The target was a bacterial DUF7336 domain-containing protein. The site considered here ran across its beta strands and took in the N-terminus, part of a helix, an acidic loop and an aromatic-rich C-terminal stretch.

Target sequence: MSKVYLLEHYYDYGEESEHQEVRELGVYSTRELAEEARDRYATLPGFRDFPLDCFYISLYTLDEDAGWEEGFHIFWR

The starting design was a helical minibinder of 74 residues, which could not be placed on the target with confidence.

Starting sequence: QSIMEIIESESIPELQENIAIWKARIREQRDRTLEADKAGASKAKLRYLIAMYKTARSISRNLRRVAYEKKVAQ

Computed backbone of the complex, before any changes:
């Protein structure tokens, strides 16, 4: 199983939280590398003014389908 | 009633409340998936947790899109 770790910075804005700002910061081969990158970004202007919870490390698997084994249906309504 | 029909029927304040709920669920699922990975969880368990995370992200995107569409409409 080939795992990769995507680092993002993600926050909401707007009076109804209807907007989001997402910055894709890097893709890493290990969780530790992604965490090290997060800590570096957290000291930079902009990023340092937001809570650390705005950083997201997401796990993905290479070369594996995302779970649409039976396809999808279009609902015309 | 589809999830999209439910989302599209909600008022802007209801959508705002649900955006906050699903943001918390995204953070919870992020943490669960990474902790399971650290603990050496099985491939099947990790795939399930990744799918749950992606589902939560998808619901959140749709809540925000509908909130924006309603705000622009009025």
């Amino acid at each position: 199983m080939s795992k990769v770790y995507l680092l993002e910075h993600y926050y909401d804005y707007g009076e109804e939280s209807e907007h989001q700002e997402v910055r894709e910061l890097g893709v890493y081969s290990t969780r530790e590398l992604a965490e090290e990158a997060r800590d570096r970004y957290a000291t930079l202007p902009g990023f340092r003014d937001f809570p650390l919870d705005c950083f997201y490390i997401s796990l993905y698997t290479l070369d594996e389908d995302a779970g649409w084994e039976e396809g999808f249906h279009i609902f015309w309504r | 009633q589809s999830i999209m029909e439910i989302i599209e029927s909600e008022s802007i304040p209801e959508l705002q409340e649900n955006i906050a709920i699903w943001k918390a669920r995204i953070r919870e699922q992020r943490d669960r998936t990474l902790e399971a990975d650290k603990a050496g969880a099985s491939k099947a368990k990790l795939r399930y947790l990744i799918a749950m995370y992606k589902t939560a992200r998808s619901i959140s995107r749709n809540l925000r899109r509908v909130a924006y569409e309603k705000k622009v409409a009025q």

Every structure and outcome below came from a computer model of the interface, not from an experiment. Each mutant was made from, and compared with, the best design so far, called the working design.

## Mutant 1: Arg30Phe

Arg30 lay in the binder's second helix and had no reliably assigned partners. Swapping it for phenylalanine was predicted to be damaging, and the starting design stayed. The mutant's placement was also uncertain, so contacts could not explain the result.

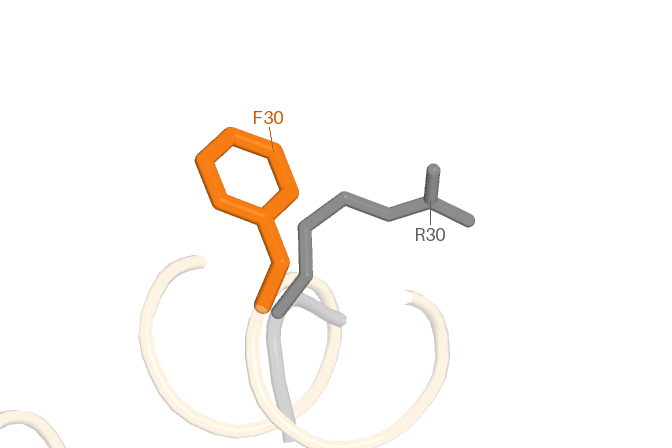
Arg30Phe, with the old binder laid onto the new pose, the old side chain gray and the new one orange; target residues, blue in close-ups, were too distant to draw. The close-ups each come from a single predicted structure, whose polar contacts are dashed; the text counts only contacts that most of the models share.

## Mutant 2: Lys43Asp

This swap reversed the charge of Lys43, in the binder's third helix, whose contacts were likewise unknown. It was predicted to stabilize the complex and entered the working design. Asp43 rested against target Met1, and an acid plausibly suited the positively charged N-terminal region better than lysine did.

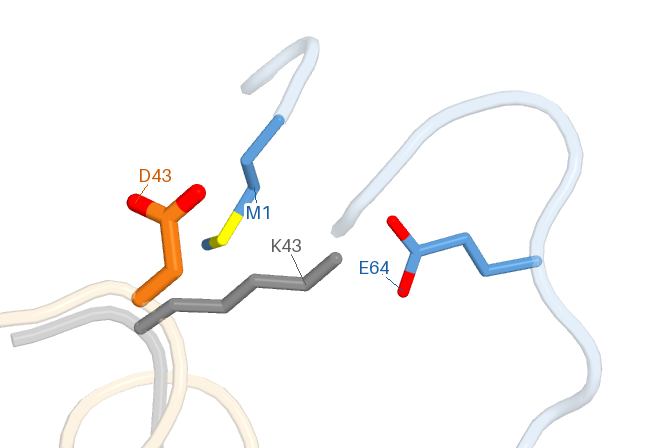
Lys43Asp, with target Met1 and Glu64.

## Mutant 3: Arg30Asn

Binder Arg30 now formed a salt bridge with target Asp53 and lay against target Tyr56. With asparagine there, the binder was predicted to bind more tightly, and the swap was kept.

Asn30 hydrogen-bonded to the backbone of target Ile57 and touched target Ser58. Nearby, binder Arg27 traded a hydrogen bond to target Tyr56 for bonds to the target backbone at Asp53 and Phe55. A short polar side chain probably fitted this strand better than a long or aromatic one.

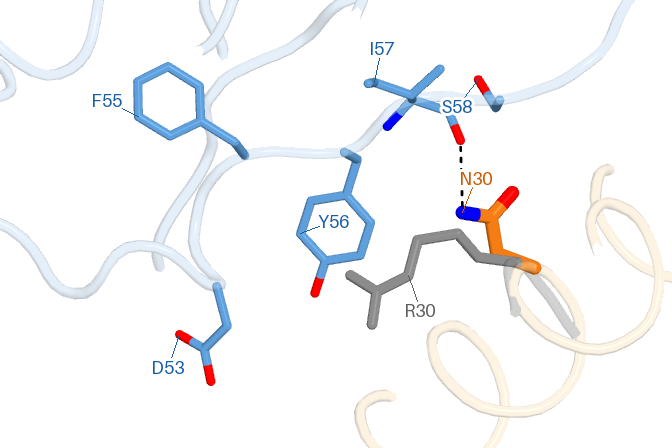
Arg30Asn, with target Asp53, Tyr56, Ile57 and Ser58.

## Mutant 4: Leu34Phe

Leu34, in the binder's second helix, only grazed target Arg31, Ile57 and Leu59. Phenylalanine was predicted to destabilize the complex, so leucine remained. The ring did settle against target Arg31, and the contacts gave no clear reason for the setback.

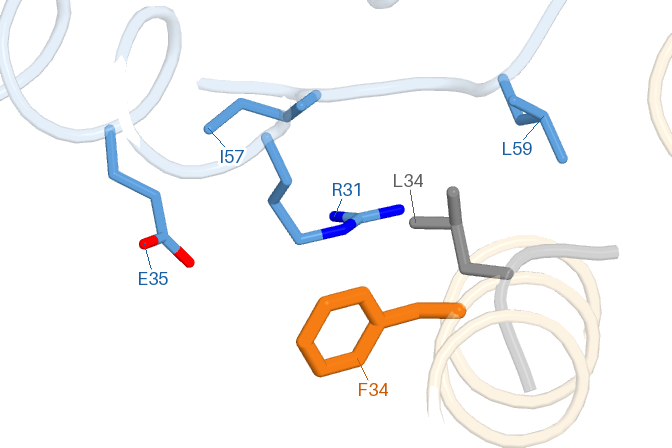
Leu34Phe, with target Arg31, Glu35, Ile57 and Leu59.

## Mutant 5: Trp22Met + Leu34Tyr

Two swaps in the binder's second helix replaced Trp22, which then lacked a consistent target partner, and the lightly engaged Leu34. The pair was predicted to be tolerated, without benefit, and was not carried forward. Met22 met target Trp76, while Tyr34 leaned on target Arg31, which lost its contact with binder Lys38. Both swaps may have been neutral, or their effects may have cancelled.

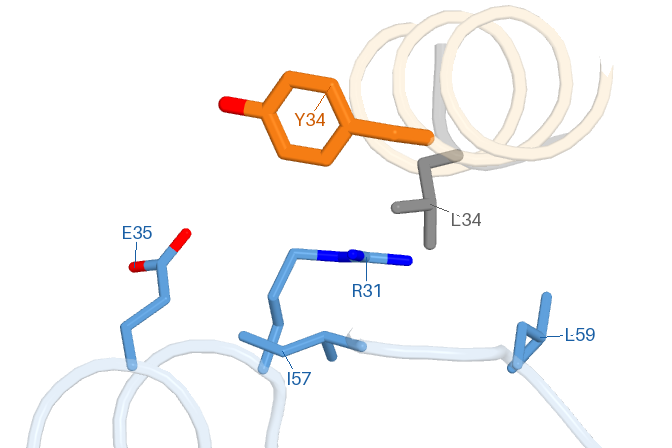
Leu34Tyr, with target Arg31, Glu35, Ile57 and Leu59.

## Mutant 6: Arg57Glu

From the third helix, binder Arg57 made a salt bridge to target Glu8 and contacted target Tyr10. The glutamate mutant was predicted to bind more weakly and was set aside. Glu57 put a negative charge beside target Glu8, probably turning attraction into repulsion.

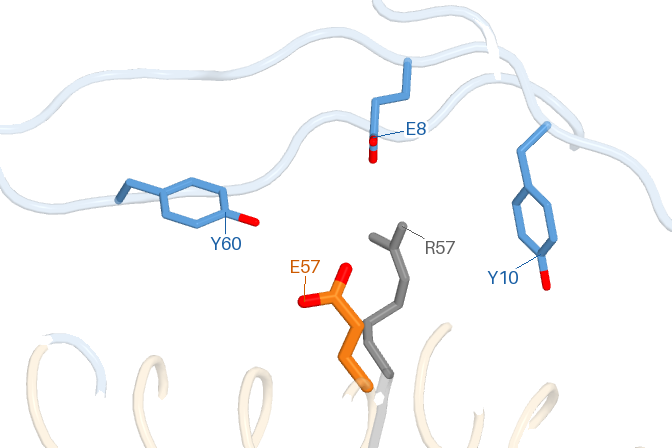
Arg57Glu, with target Glu8, Tyr10 and Tyr60.

## Mutant 7: Arg64Leu

Further along that helix, binder Arg64 formed a salt bridge with target Asp12 and touched target Glu18 and Gln20. Leucine was predicted to destabilize the complex severely, and arginine stayed. Of those partners Leu64 retained only Glu18, the binder shifted on the target, and its Asn30 lost the backbone bond to target Ile57. A positive charge here apparently helped hold the whole binder in position.

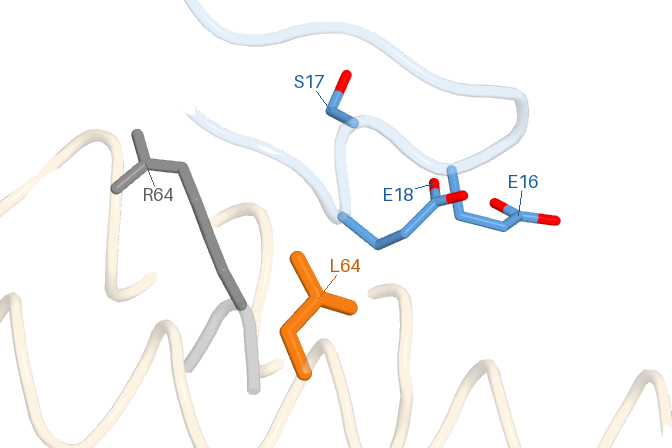
Arg64Leu, with the old binder laid onto the new pose, beside target Glu16, Ser17 and Glu18.

## Mutant 8: Ala56Tyr

Ala56, in the binder's third helix, made no lasting contact with the target. Tyrosine was predicted to be advantageous and joined the working design.

Tyr56 itself only brushed target Ile74. However, binder Ile3 now reached that residue, and binder Ile7 and Asn18 reached target Trp76. The benefit may therefore have been indirect, with the larger side chain helping the target's C-terminal stretch settle against the binder.

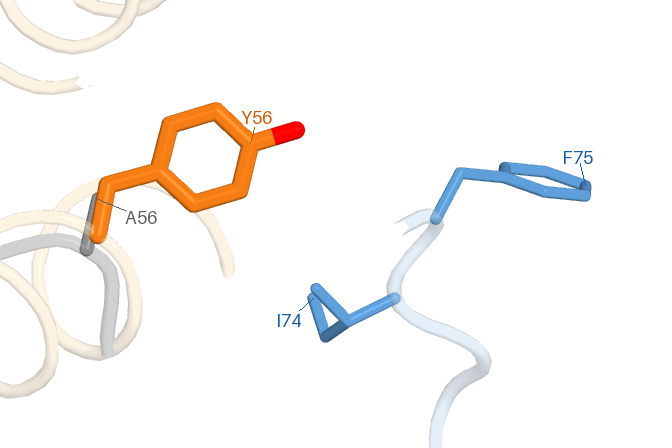
Ala56Tyr, with target Ile74 and Phe75.

## Mutant 9: Arg25Lys

Binder Arg25, in the second helix, hydrogen-bonded to the backbone of target Phe75 and Trp76. The lysine mutant was predicted to bind about as tightly, leaving the working design unchanged. Lys25 merely skimmed target Phe75 and Arg77, which suggested that those hydrogen bonds were dispensable, at least while the charge remained.

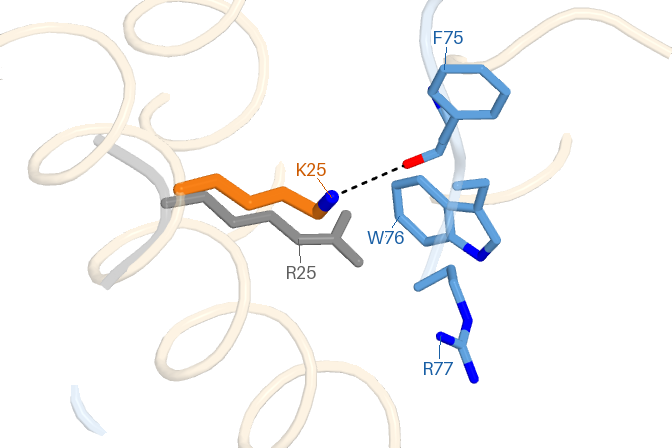
Arg25Lys, with target Phe75, Trp76 and Arg77.

## Mutant 10: Trp22Ile + Asp37Tyr

By now binder Trp22 nestled against target Ile74 and Trp76. Asp37, in the same binder helix, formed salt bridges with the target's Lys3 and Arg31, hydrogen-bonded to its Tyr5 and touched its Leu59. Together the swaps were predicted to be damaging, and neither was kept.

Ile22 touched only target Trp76, which lost its contacts with binder Ile3, Ile6 and Ile7. Tyr37 lay against target Lys3, Tyr5 and Leu59 without the polar bonds. Either the thinner hydrophobic cluster or the missing charge pairs could have been responsible.

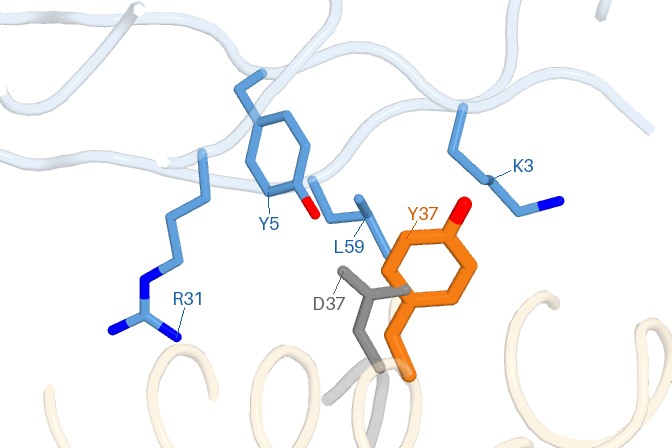
Asp37Tyr, with target Lys3, Tyr5, Arg31 and Leu59.

## Mutant 11: Gln16Lys + Lys38Glu

Near opposite ends of the binder's second helix, Gln16 hydrogen-bonded to the backbone of target Glu15 and touched target Glu16, while Lys38 lay against target Arg31. The double swap was predicted to stabilize the complex, and this mutant became the working design.

Lys16 preserved glutamine's contacts while bringing positive charge to the acidic loop. Glu38 formed a salt bridge with target Arg31, as binder Asp37 lost its own bridge to that residue. Better charge matching was the likely reason, though neither swap was tested alone.

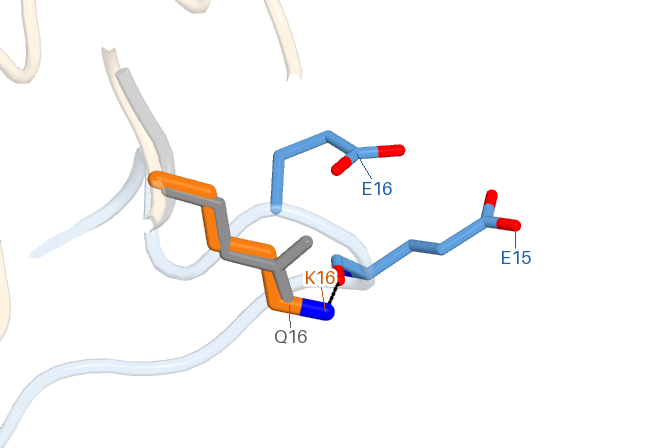
Gln16Lys, with target Glu15 and Glu16.

## Mutant 12: Arg27Tyr

Binder Arg27, midway along the second helix, bonded to the backbone of target Asp53 and rested on target Tyr56. Weaker binding was predicted with tyrosine, so the swap was dropped. Tyr27 found no stable partner on the target. Losing a flexible, positive side chain near target Asp53 may have mattered.

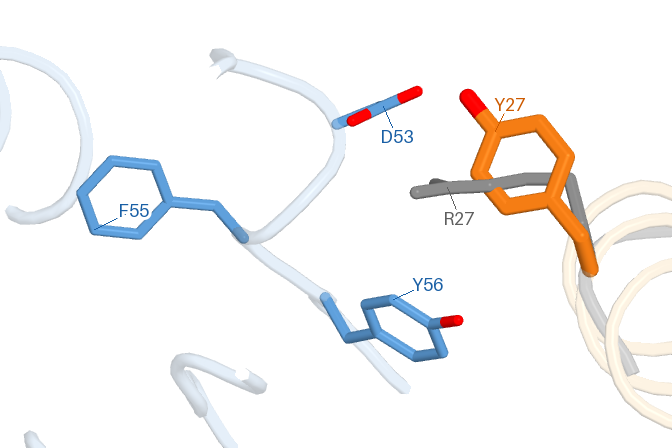
Arg27Tyr, with target Asp53, Phe55 and Tyr56.

## Mutant 13: Lys71Tyr

Near the binder's C-terminus, Lys71 made salt bridges with target Glu15 and Glu18. This swap was predicted to destabilize the complex and was not adopted. Tyr71 hydrogen-bonded to target Glu15 and touched target Glu16, but these contacts seemingly could not replace charge pairing in such an acidic loop.

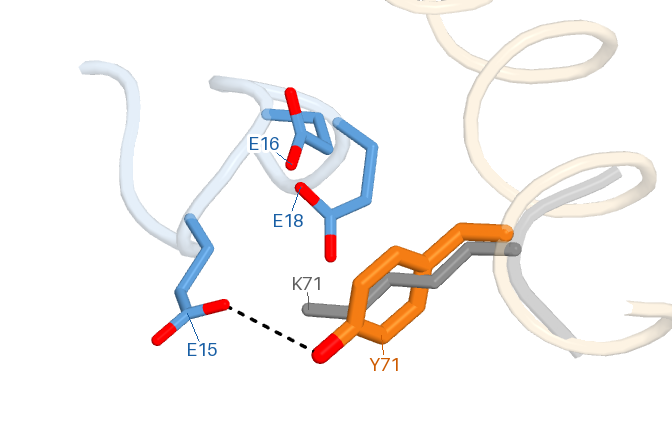
Lys71Tyr, with target Glu15, Glu16 and Glu18.

## Mutant 14: Glu10Asn + Tyr53Glu

Glu10, in a binder loop, made glancing contact with target Trp76, and Tyr53, in the binder's third helix, sat against target Ser58 and Tyr60. The swaps were predicted to be tolerated, with no gain, and the working design stood. Asn10 had no regular partner, and Glu53 scarcely reached target Ser58. The lost packing may have been minor, or offset by new contacts from binder Ile26 and Asn30 to target Tyr56.

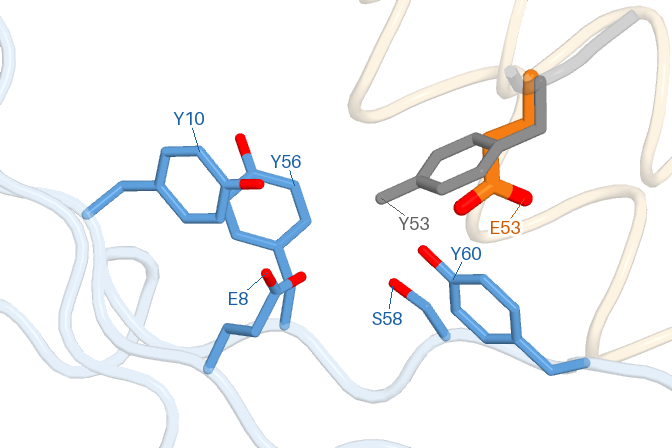
Tyr53Glu, with target Glu8, Tyr10, Tyr56, Ser58 and Tyr60.

## Mutant 15: Arg27Lys

Lysine here replaced binder Arg27, the partner of target Tyr56 and the target backbone at Asp53. Predicted binding was essentially unchanged, and arginine was retained. Like tyrosine before it, Lys27 held no persistent target contact, so direct contacts did not explain the difference between them. Positive charge or flexibility may have counted for more than arginine's hydrogen bond.

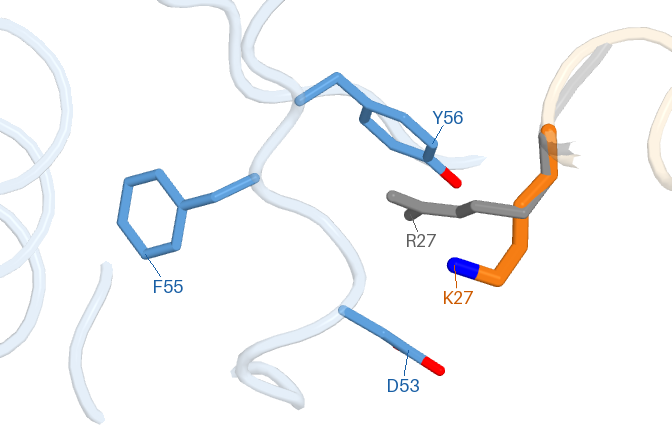
Arg27Lys, with target Asp53, Phe55 and Tyr56.

## Mutant 16: Arg64Lys

Binder Arg64 paired with the target's Asp12, touched its Glu18 and Gln20, and now also hydrogen-bonded to Gln20. Lysine was predicted to be tolerated but no better, so it was not carried forward. Lys64 reproduced both the salt bridge and the hydrogen bond. Set beside the leucine mutant, this pointed to a long, positive side chain as the feature that mattered.

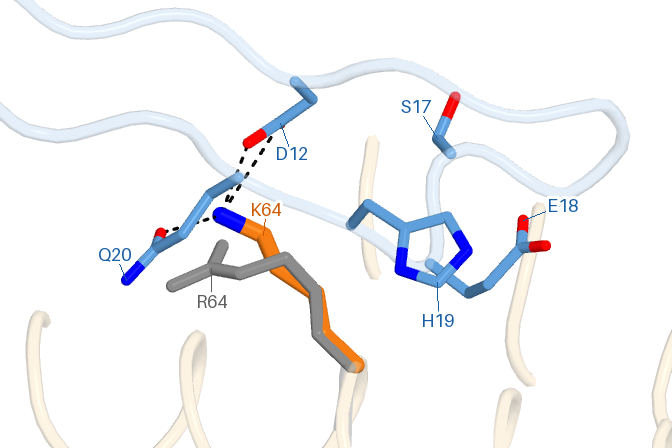
Arg64Lys, with target Asp12, Glu18 and Gln20.

## The final design

The best design overall was mutant 11, carrying Gln16Lys + Arg30Asn + Lys38Glu + Lys43Asp + Ala56Tyr. It was predicted to bind far more tightly than the starting design, and its interface was modelled with confidence.

Final sequence: QSIMEIIESESIPELKENIAIWKARIREQNDRTLEADEAGASDAKLRYLIAMYKTYRSISRNLRRVAYEKKVAQ

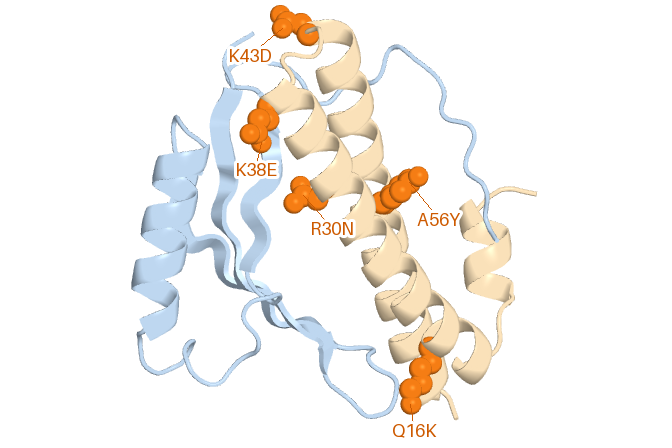
The whole final complex, with the target pale blue, the binder pale orange and the side chains that differ from the start as orange spheres.

## What this target wanted from a binder

The predictions favored matching charges to two distinct regions of the target. Facing its Glu8, Asp12, Glu15 and Glu18, they preferred positive side chains at binder positions 57, 64 and 71, with either arginine or lysine serving at 64. Facing the target's Met1, Lys3 and Arg31, they preferred acids, most clearly binder Asp43. Binder Asp37, Glu38 and Lys16 fitted this charge pattern too, although their support came only from paired swaps.

Between those regions, the predictions favored a small polar residue at binder position 30, able to hydrogen-bond to the target's strand backbone. Around target Ile74 and Trp76, the favored design offered a hydrophobic cluster of Ile3, Ile6, Ile7 and Trp22, with Tyr56 alongside. Binder positions 25 and 27 accepted lysine in place of arginine.

The binder changes to avoid, by these predictions, were an acid at 57, uncharged replacements at 71 and especially 64, tyrosine at 27, phenylalanine at 30 or 34, and the combined loss of Trp22 and Asp37.